# Reading a binding site, one step at a time

A single tryptophan, the only one in the chain, sits in this site among leucines, isoleucines and valines, with charged residues nearby. It belongs to an antitoxin Xre/MbcA/ParS toxin-binding domain-containing protein from Paraburkholderia. Every structure and binding effect here is computed, and none is measured.

Target: MKRSTTRLQRPTHRIRRTSCAPDLPAYEHNADDLVANRFLALGPIEQALQIRSGFDAPVLEDIASKVLHIPLRELLASLRMSRNAITRKIRLGVRLTTSESDRVARIFLIYGQAGEVLDDAELAATWLLRPNIELRGERPLNMMDTQPGFDRVRDLLLRIERGVGL

Starting 86-residue minibinder: MSEEEMIEIVREQRKKVGRLFKKYFESLSDEELLELIKEMFVEFYKESGGNKLLYKLQLQNYAALASFFGLVPYEEAKELLKKRIE

The predicted pose of the binder on its target:
């Protein structure tokens, strides 16, 4: 079992009054605000409820710009989402559907697991974008639009974890 | 050497591969990246001292890494690694 990250979940400092002094632990204030990190900190039941209720549509902009560093149109193509429909949802403040949110959640789950296995979140993001012969030349990102595709990508990660753990 | 110690050795080598791949993923071809994995495997194999369980763990680990990064299918990776030390 890995240690909880509760120490790093201190309240944000977005509302700054001076602060105090403190002995600040080494922490990353903005990391607690990322949708990916908030989702991954939830237990499985709360994750399912988040998916059913839907993420706010701008989460896709955050994934594209802050996690993967690709244009939004490229992310949407990989997830097989309509560019026009998503752009409208972002403009109007409409939440993603359950199906769209499930694809977002799959990205978060694979990104989190790969980041732990590799001990590097940036490498996990780079790997998600790289064509992979075990996926018949597809990027791992391109497999997140269906459950069997997600399962195949997850199996690659499990092979590393279990192959060294026997 | 205990099984726990062998597992930790292999985990540390996975991190080392990851750091090299982070540095080179954008500049090297799949063939060059695969060669890096083979070179690291040979170096680790030379350090293993003939321990057969450690060898088996490291072979599985490096083959899994080669396939995870999409360079070559897993079973082909195992054969390439075995040939490199024969």
């Amino acid at each position: 079992m890995k240690r909880s990250t509760t120490r790093l979940q201190r309240p944000t400092h977005r509302i700054r009054r001076t602060s105090c002094a403190p002995d600040l632990p080494a922490y990353e204030h903005n990391a607690d605000d990322l949708v990916a990190n908030r989702f991954l900190a939830l237990g499985p039941i709360e994750q399912a409820l988040q998916i059913r209720s839907g993420f706010d549509a701008p989460v896709l902009e955050d994934i594209a710009s802050k996690v993967l560093h690709i244009p939004l149109r490229e992310l949407l193509a990989s997830l097989r989402m309509s560019r026009n429909a998503i752009t409208r949802k972002i403009r109007l403040g409409v939440r993603l559907t359950t199906s769209e949110s499930d694809r977002v959640a799959r990205i978060f789950l694979i990104y989190g697991q790969a980041g732990e296995v590799l001990d590097d979140a940036e490498l996990a993001a780079t790997w998600l974008l790289r064509p992979n012969i075990e996926l018949r030349g597809e990027r791992p990102l391109n497999m997140m639009d269906t459950q069997p595709g997600f399962d195949r990508v997850r199996d690659l990660l499990l092979r590393i974890e279990r192959g060294v753990g026997l | 050497m205990s099984e726990e110690e062998m597992i930790e050795i292999v985990r540390e080598q996975r991190k080392k591969v990851g750091r090299l791949f982070k540095k080179y993923f954008e500049s090297l071809s799949d063939e060059e990246l695969l060669e890096l994995i083979k070179e690291m495997f040979v170096e680790f194999y030379k350090e293993s001292g003939g321990n057969k369980l450690l060898y088996k763990l490291q072979l599985q680990n490096y083959a899994a890494l080669a396939s995870f990064f999409g360079l070559v299918p897993y079973e082909e990776a195992k054969e390439l690694l075995k040939k490199r030390i024969e």

Replacements are always in the binder, and residues numbered above 100 are the target's. Each step builds on, and is compared with, the best design so far.

## Step 1

I7K+L65I+L71K would impair recognition of the target. True?

Prediction: True, and severely.

I7 in helix 1 rests on V164, while L65 in helix 3 and L71 in the following loop graze I160 and I133. The variant has no reliable bound arrangement. Lysines may suit these nonpolar neighbours poorly.

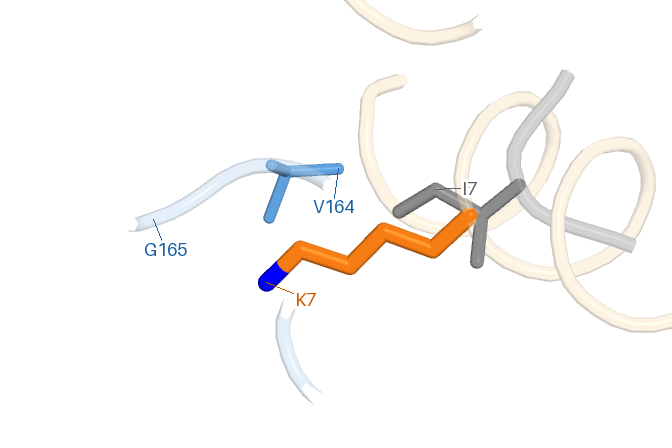
I7K near target V164 and G165, with the old side chain gray, the new one orange and target residues blue. Only one of the repeated predictions is pictured each time, with dashes for its possible hydrogen bonds; the text counts only contacts that most of the models share.

## Step 2

Would V10M+R11D+G18W+A64F raise or lower binding?

Prediction: Lower it, most likely by a lot.

In helix 1, M10 trades V164 for L166, D11 loses a faint touch on V164, and W18 reaches L118, I160 and V164. F64 keeps alanine's partners, R159 and I160. The binder shifts and K22 loses its salt bridge to D120, perhaps because the new bulk does not fit.

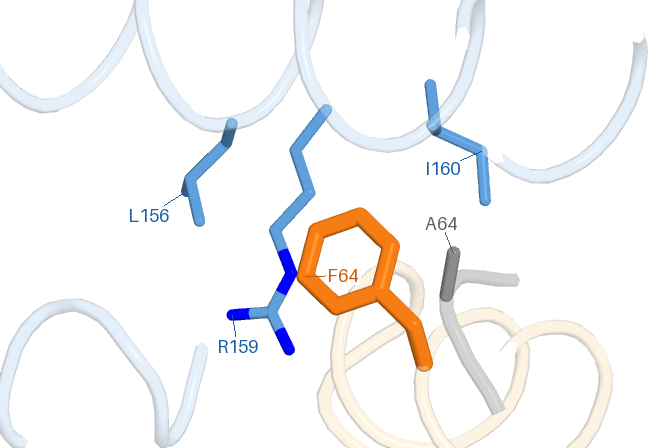
A64F beside target L156, R159 and I160.

## Step 3

Is there any binding penalty from K15Y+A64N+F69L+L71S?

Prediction: Yes, a heavy one.

Beforehand, K15 meets D119, A64 lies against R159 and I160, and F69 in helix 3 covers L118 and L123. Afterwards the binder cannot be placed with confidence, so the cause stays open.

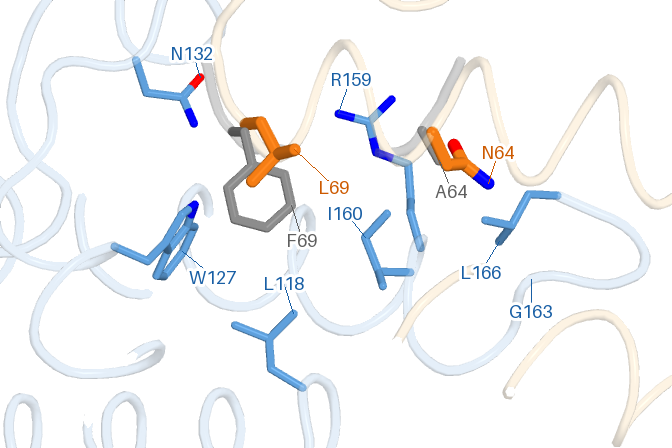
A64N+F69L among target L118, W127, R159 and I160.

## Step 4

Is complex formation favoured or disfavoured by R14Q+F25P?

Prediction: Strongly disfavoured.

R14 in helix 1 lies across V117 and I160; glutamine offers only a hydrogen bond to the I160 backbone. In the loop after that helix, proline gives up F25's contacts, including a backbone hydrogen bond to R130. G70 also loses its backbone bond to I133.

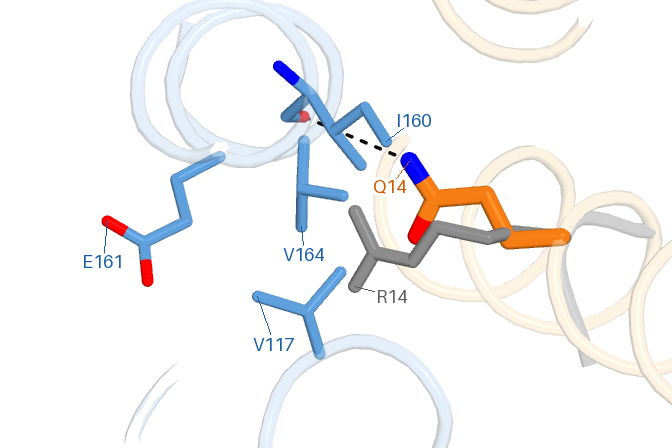
R14Q near target V117, I160 and V164.

## Step 5

What does Q60H+P73E do to the interaction?

Prediction: It tightens it.

Q60 in helix 3 only brushes the target, whereas histidine lies against R159 and G163 and hydrogen-bonds to their backbones. Loop position 73 moves from I133 to E134, and F25 loses its bond to R130. The histidine's fit may explain the gain, though it is not tested alone. Both replacements carry forward.

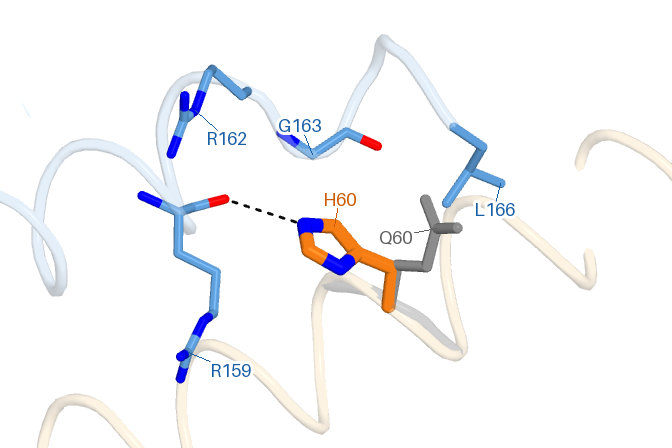
Q60H near target R159 and G163, with the old binder laid onto the new pose.

## Step 6

Is I7Y+F25S+K38I a good idea or a bad one for binding?

Prediction: A good one; affinity rises.

Y7 leaves V164, and position 38 in helix 2 makes no lasting contact either way. S25 sheds the ring's packing but restores the backbone bond to R130. Binder F21 now meets L123 and R130, possibly filling in for the lost ring. All three replacements stay.

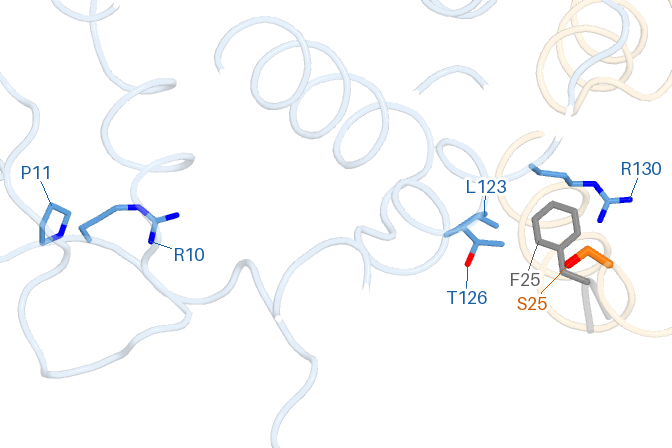
F25S beside target L123, T126 and R130.

## Step 7

L57M+F68I+G70S would impair recognition. True?

Prediction: True, by a wide margin.

F68 in helix 3 nestles among L118, W127, L156, L157 and I160. Isoleucine keeps the backbone bonds to W127 and N132 but misses L118 and L156, suggesting an underfilled pocket. M57 loses a light touch on V164. S70 bonds to the P131 and I133 backbones, replacing glycine's backbone-to-backbone link.

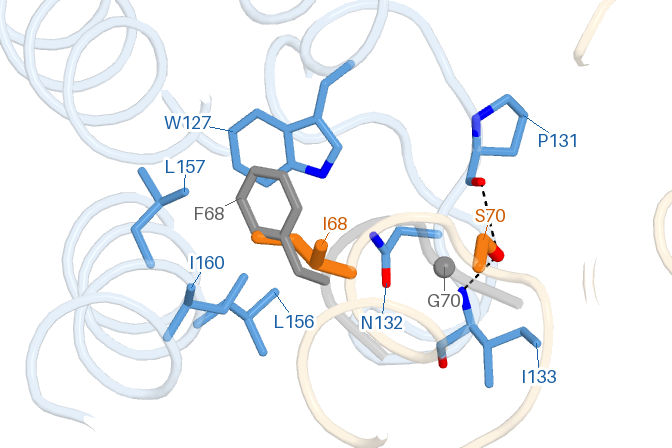
F68I+G70S among target W127, P131, I133 and I160.

## Step 8

Should K22Y+F68L+E73D raise or lower binding?

Prediction: Lower it, most likely.

K22 in helix 1 forms salt bridges with D120 and E122; tyrosine lies along E122, L123 and T126 but has no charge to offer. L68 keeps most of the pocket but misses L118, and the shorter D73 hardly reaches I133 and E134. Each loss could contribute.

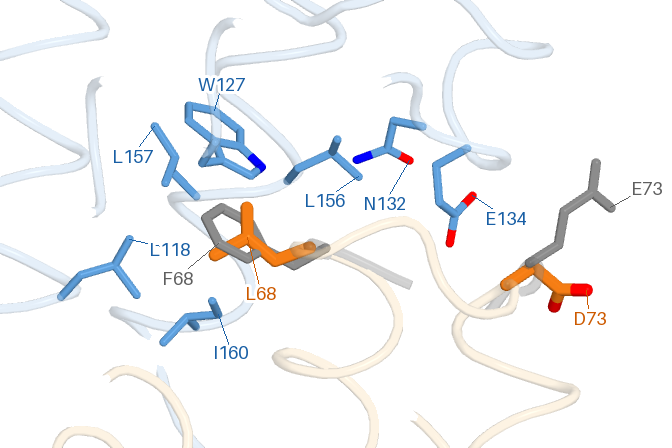
F68L+E73D near target L118, W127 and E134.

## Step 9

Does S67Q+F69Y+G70P carry a binding penalty?

Prediction: Yes, a large one.

At the end of helix 3, S67 hydrogen-bonds to R159, F69 touches L123, and G70 pairs with the I133 backbone. No dependable complex emerges for the variant. Proline lacks a backbone NH and restricts the turn, making it one plausible cause.

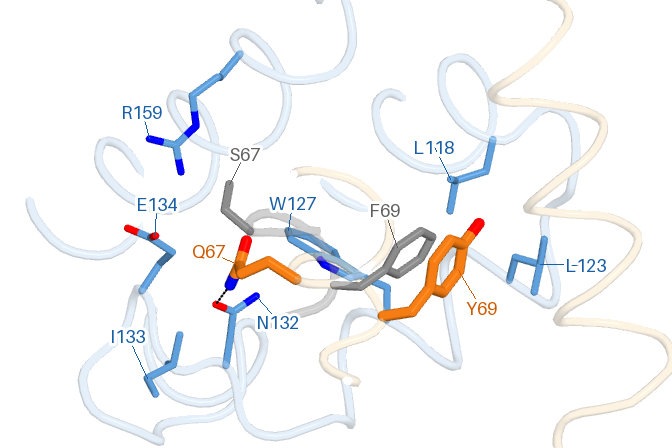
S67Q+F69Y near target L123, E134 and R159.

## Step 10

Does R14L+L57V+F68V+E73Q favour or disfavour the complex?

Prediction: It disfavours it.

L14 loses arginine's bond to the I160 backbone and only skims V117 and L118. V68 keeps its backbone bonds but fits against just W127 and I160. V57 leaves V164, and Q73 retains only E134. Shorter side chains at 14 and 68 seem to leave nonpolar surface uncovered.

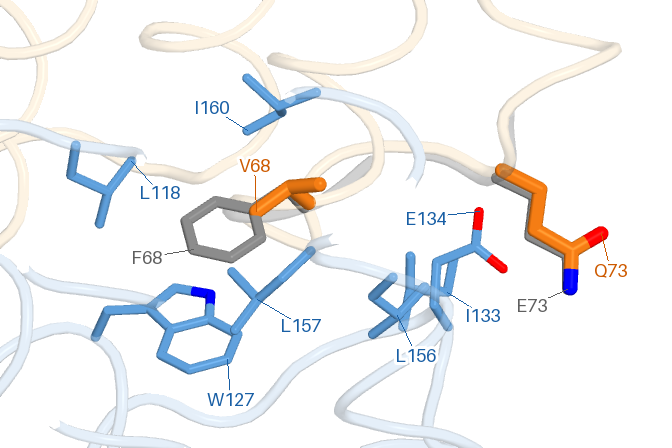
F68V+E73Q near target W127, E134 and I160.

## Step 11

How does R14N+F21D+F68G affect the interaction?

Prediction: It loosens it greatly.

No convincing binding mode remains. Glycine empties the W127 pocket, aspartate puts charge where helix 1's F21 covers L123, and asparagine lacks R14's reach. Any of these could be responsible.

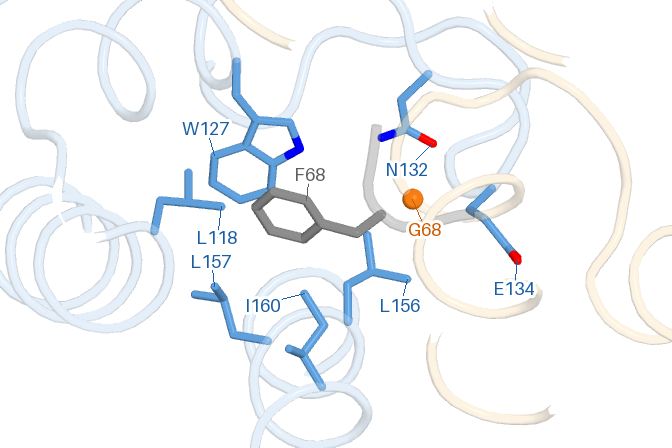
F68G near target L118, W127 and I160, with the variant laid onto the earlier design's pose.

## Step 12

Is G18I+S25P+H60Q+Y62F good or bad for binding?

Prediction: Bad; binding drops.

I18 gains L118, but P25 loses the backbone bond to R130, and Q60 gives up all of histidine's contacts. Position 62 in helix 3 stays off the target. R14 also leaves V117, and K15 leaves D119. The added nonpolar contact apparently cannot cover these losses.

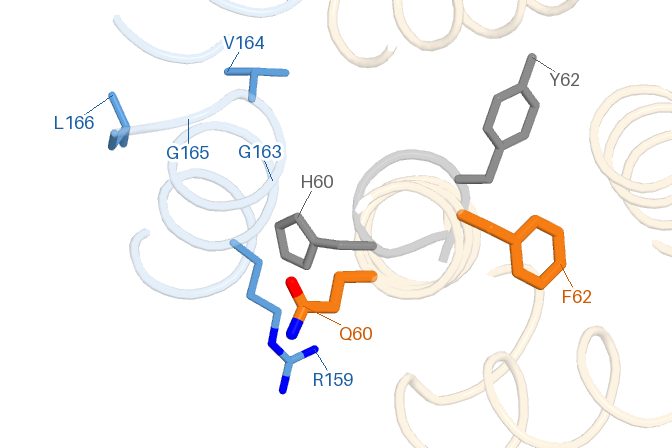
H60Q+Y62F near target R159, G163 and V164.

## Step 13

L28E+F69P would impair recognition. True?

Prediction: True, and markedly so.

Loop residue L28 has no lasting target contact, while F69 leans on L123. The variant's placement is unresolved. Proline could distort helix 3 right beside F68, and glutamate could unsettle the binder's own fold.

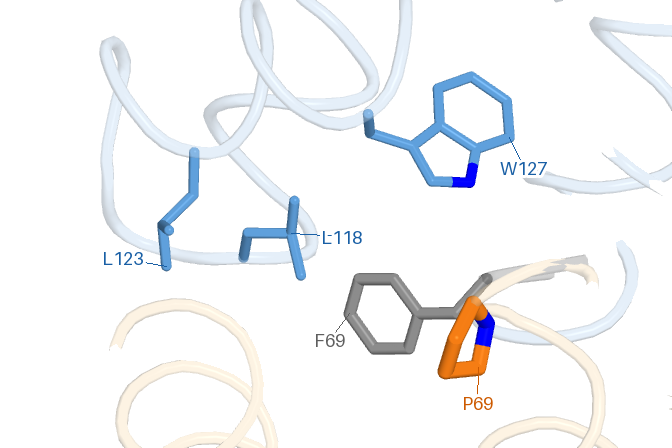
F69P near target L118, L123 and W127.

## Step 14

Would you expect E31D+E43K+H60N+N61Q to raise or lower binding?

Prediction: Raise it, most likely.

Positions 31 and 43 in helix 2 stay clear of the target. N60 abandons histidine's contacts, so those are evidently dispensable. Next door, the longer Q61 reaches the I160 backbone, where asparagine made no contact. V10 and R11 settle on V164, with R11 bonding to its backbone. This rearrangement may supply the gain, and all four replacements are kept.

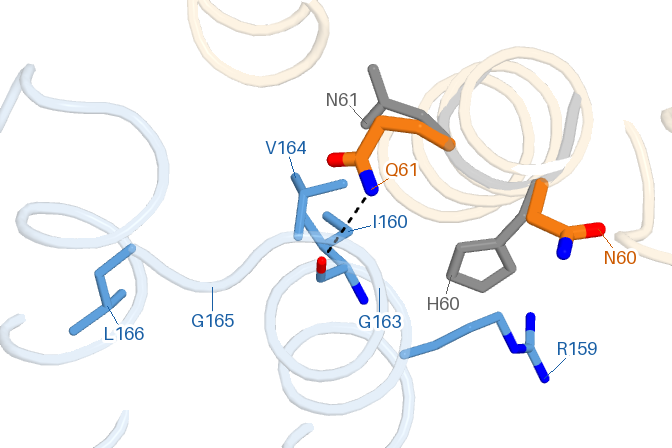
H60N+N61Q near target I160, G163 and V164.

## Step 15

Any binding penalty from R14W+S25Q?

Prediction: Yes, a steep one.

R14 now hydrogen-bonds to the backbones of V117, G165 and L166. Tryptophan covers V117, I160 and V164 but makes none of those bonds. Q25 swaps a faint touch on R130 for a hydrogen bond to T126. Packing alone seems a poor substitute for arginine's several donors.

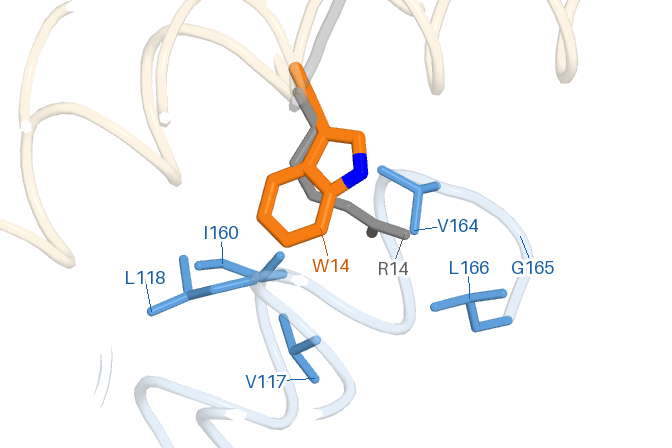
R14W among target V117, I160, G165 and L166.

## Step 16

Is the complex favoured or disfavoured by R11K+R14M+L20K+S25M?

Prediction: Disfavoured.

K11 still touches V164 but loses its backbone bond and the contact with L166. M14 holds no steady partner. M25 gains L123 and T126, while position 20 in helix 1 remains off the target. Losing both arginines' hydrogen bonds probably outweighs the new packing.

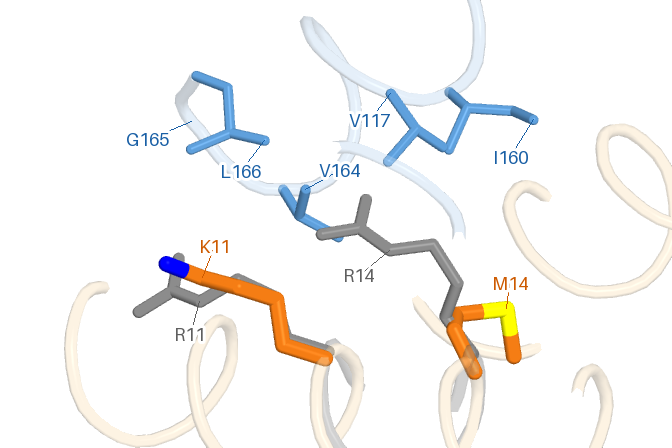
R11K+R14M near target V117, V164 and L166.

## Step 17

What does Y7F+V17I+Q61L do to the interaction?

Prediction: It loosens it.

Y7 is back on V164 by now, and phenylalanine spreads onto G163 and G165 too. Position 17 in helix 1 makes no contact either way. L61 only grazes V164, and its side chain cannot hydrogen-bond to I160, a plausible source of the decline.

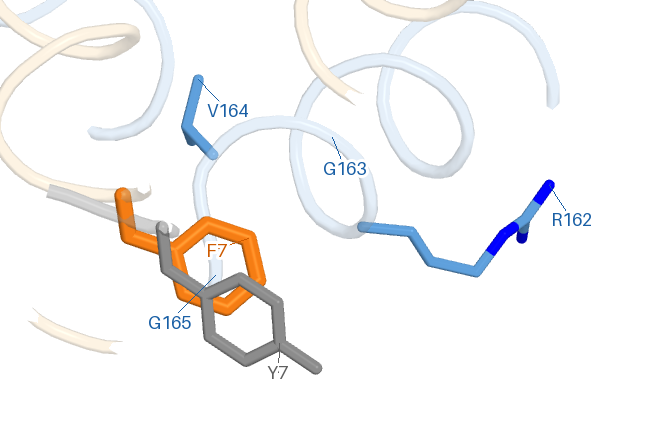
Y7F beside target G163, V164 and G165.

## Step 18

Is R14K+E73I a good idea or a bad one for binding?

Prediction: A bad one; binding drops.

I73 keeps glutamate's partners, I133 and E134. K14 preserves the positive charge but scarcely reaches V117 and I160 and loses the backbone bonds; Q61's bond goes too. Arginine's length and branched tip appear to matter beyond its charge.

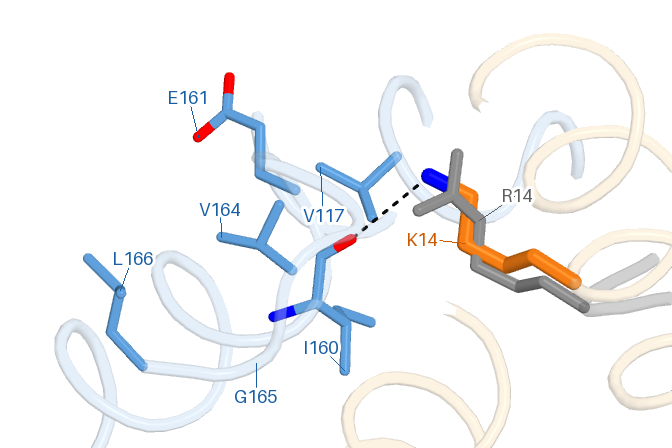
R14K near target V117, I160, G165 and L166.

## What does this target want?

The best design overall comes from step 14 and is predicted to bind far better than the start. It carries I7Y+F25S+E31D+K38I+E43K+Q60N+N61Q+P73E.

Final binder: MSEEEMYEIVREQRKKVGRLFKKYSESLSDDELLELIIEMFVKFYKESGGNKLLYKLQLNQYAALASFFGLVEYEEAKELLKKRIE

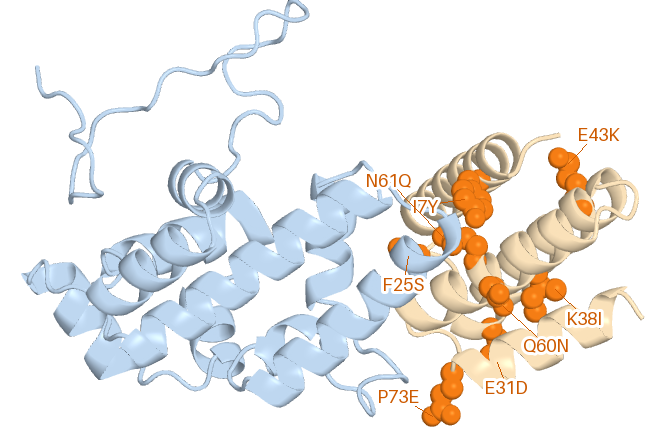
The final complex, target pale blue and binder pale orange, with side chains that differ from the start as orange spheres.

Because every step combines replacements, the lessons for single positions are inferences. The predictions favour a large aromatic residue at binder position 68, filling the pocket around target W127, with F69 and F21 covering L123. They favour arginine at 14, which combines packing on V117 and I160 with hydrogen bonds to the target backbone; every variant replacing it does worse. R11 and Q61 add backbone bonds, and Y7, V10 and L57 cover V164.

At the edges, the favoured design pairs binder K22 with D120 and E122, and binder D30 with R130. It keeps small residues at 64, 67 and 70, where the binder runs close to R159 and I133.

The predictions argue against shrinking F68, trading hydrogen-bond donors for nonpolar side chains at 14 or 61, adding bulk at 18 or 64, and placing proline at 25, 69 or 70.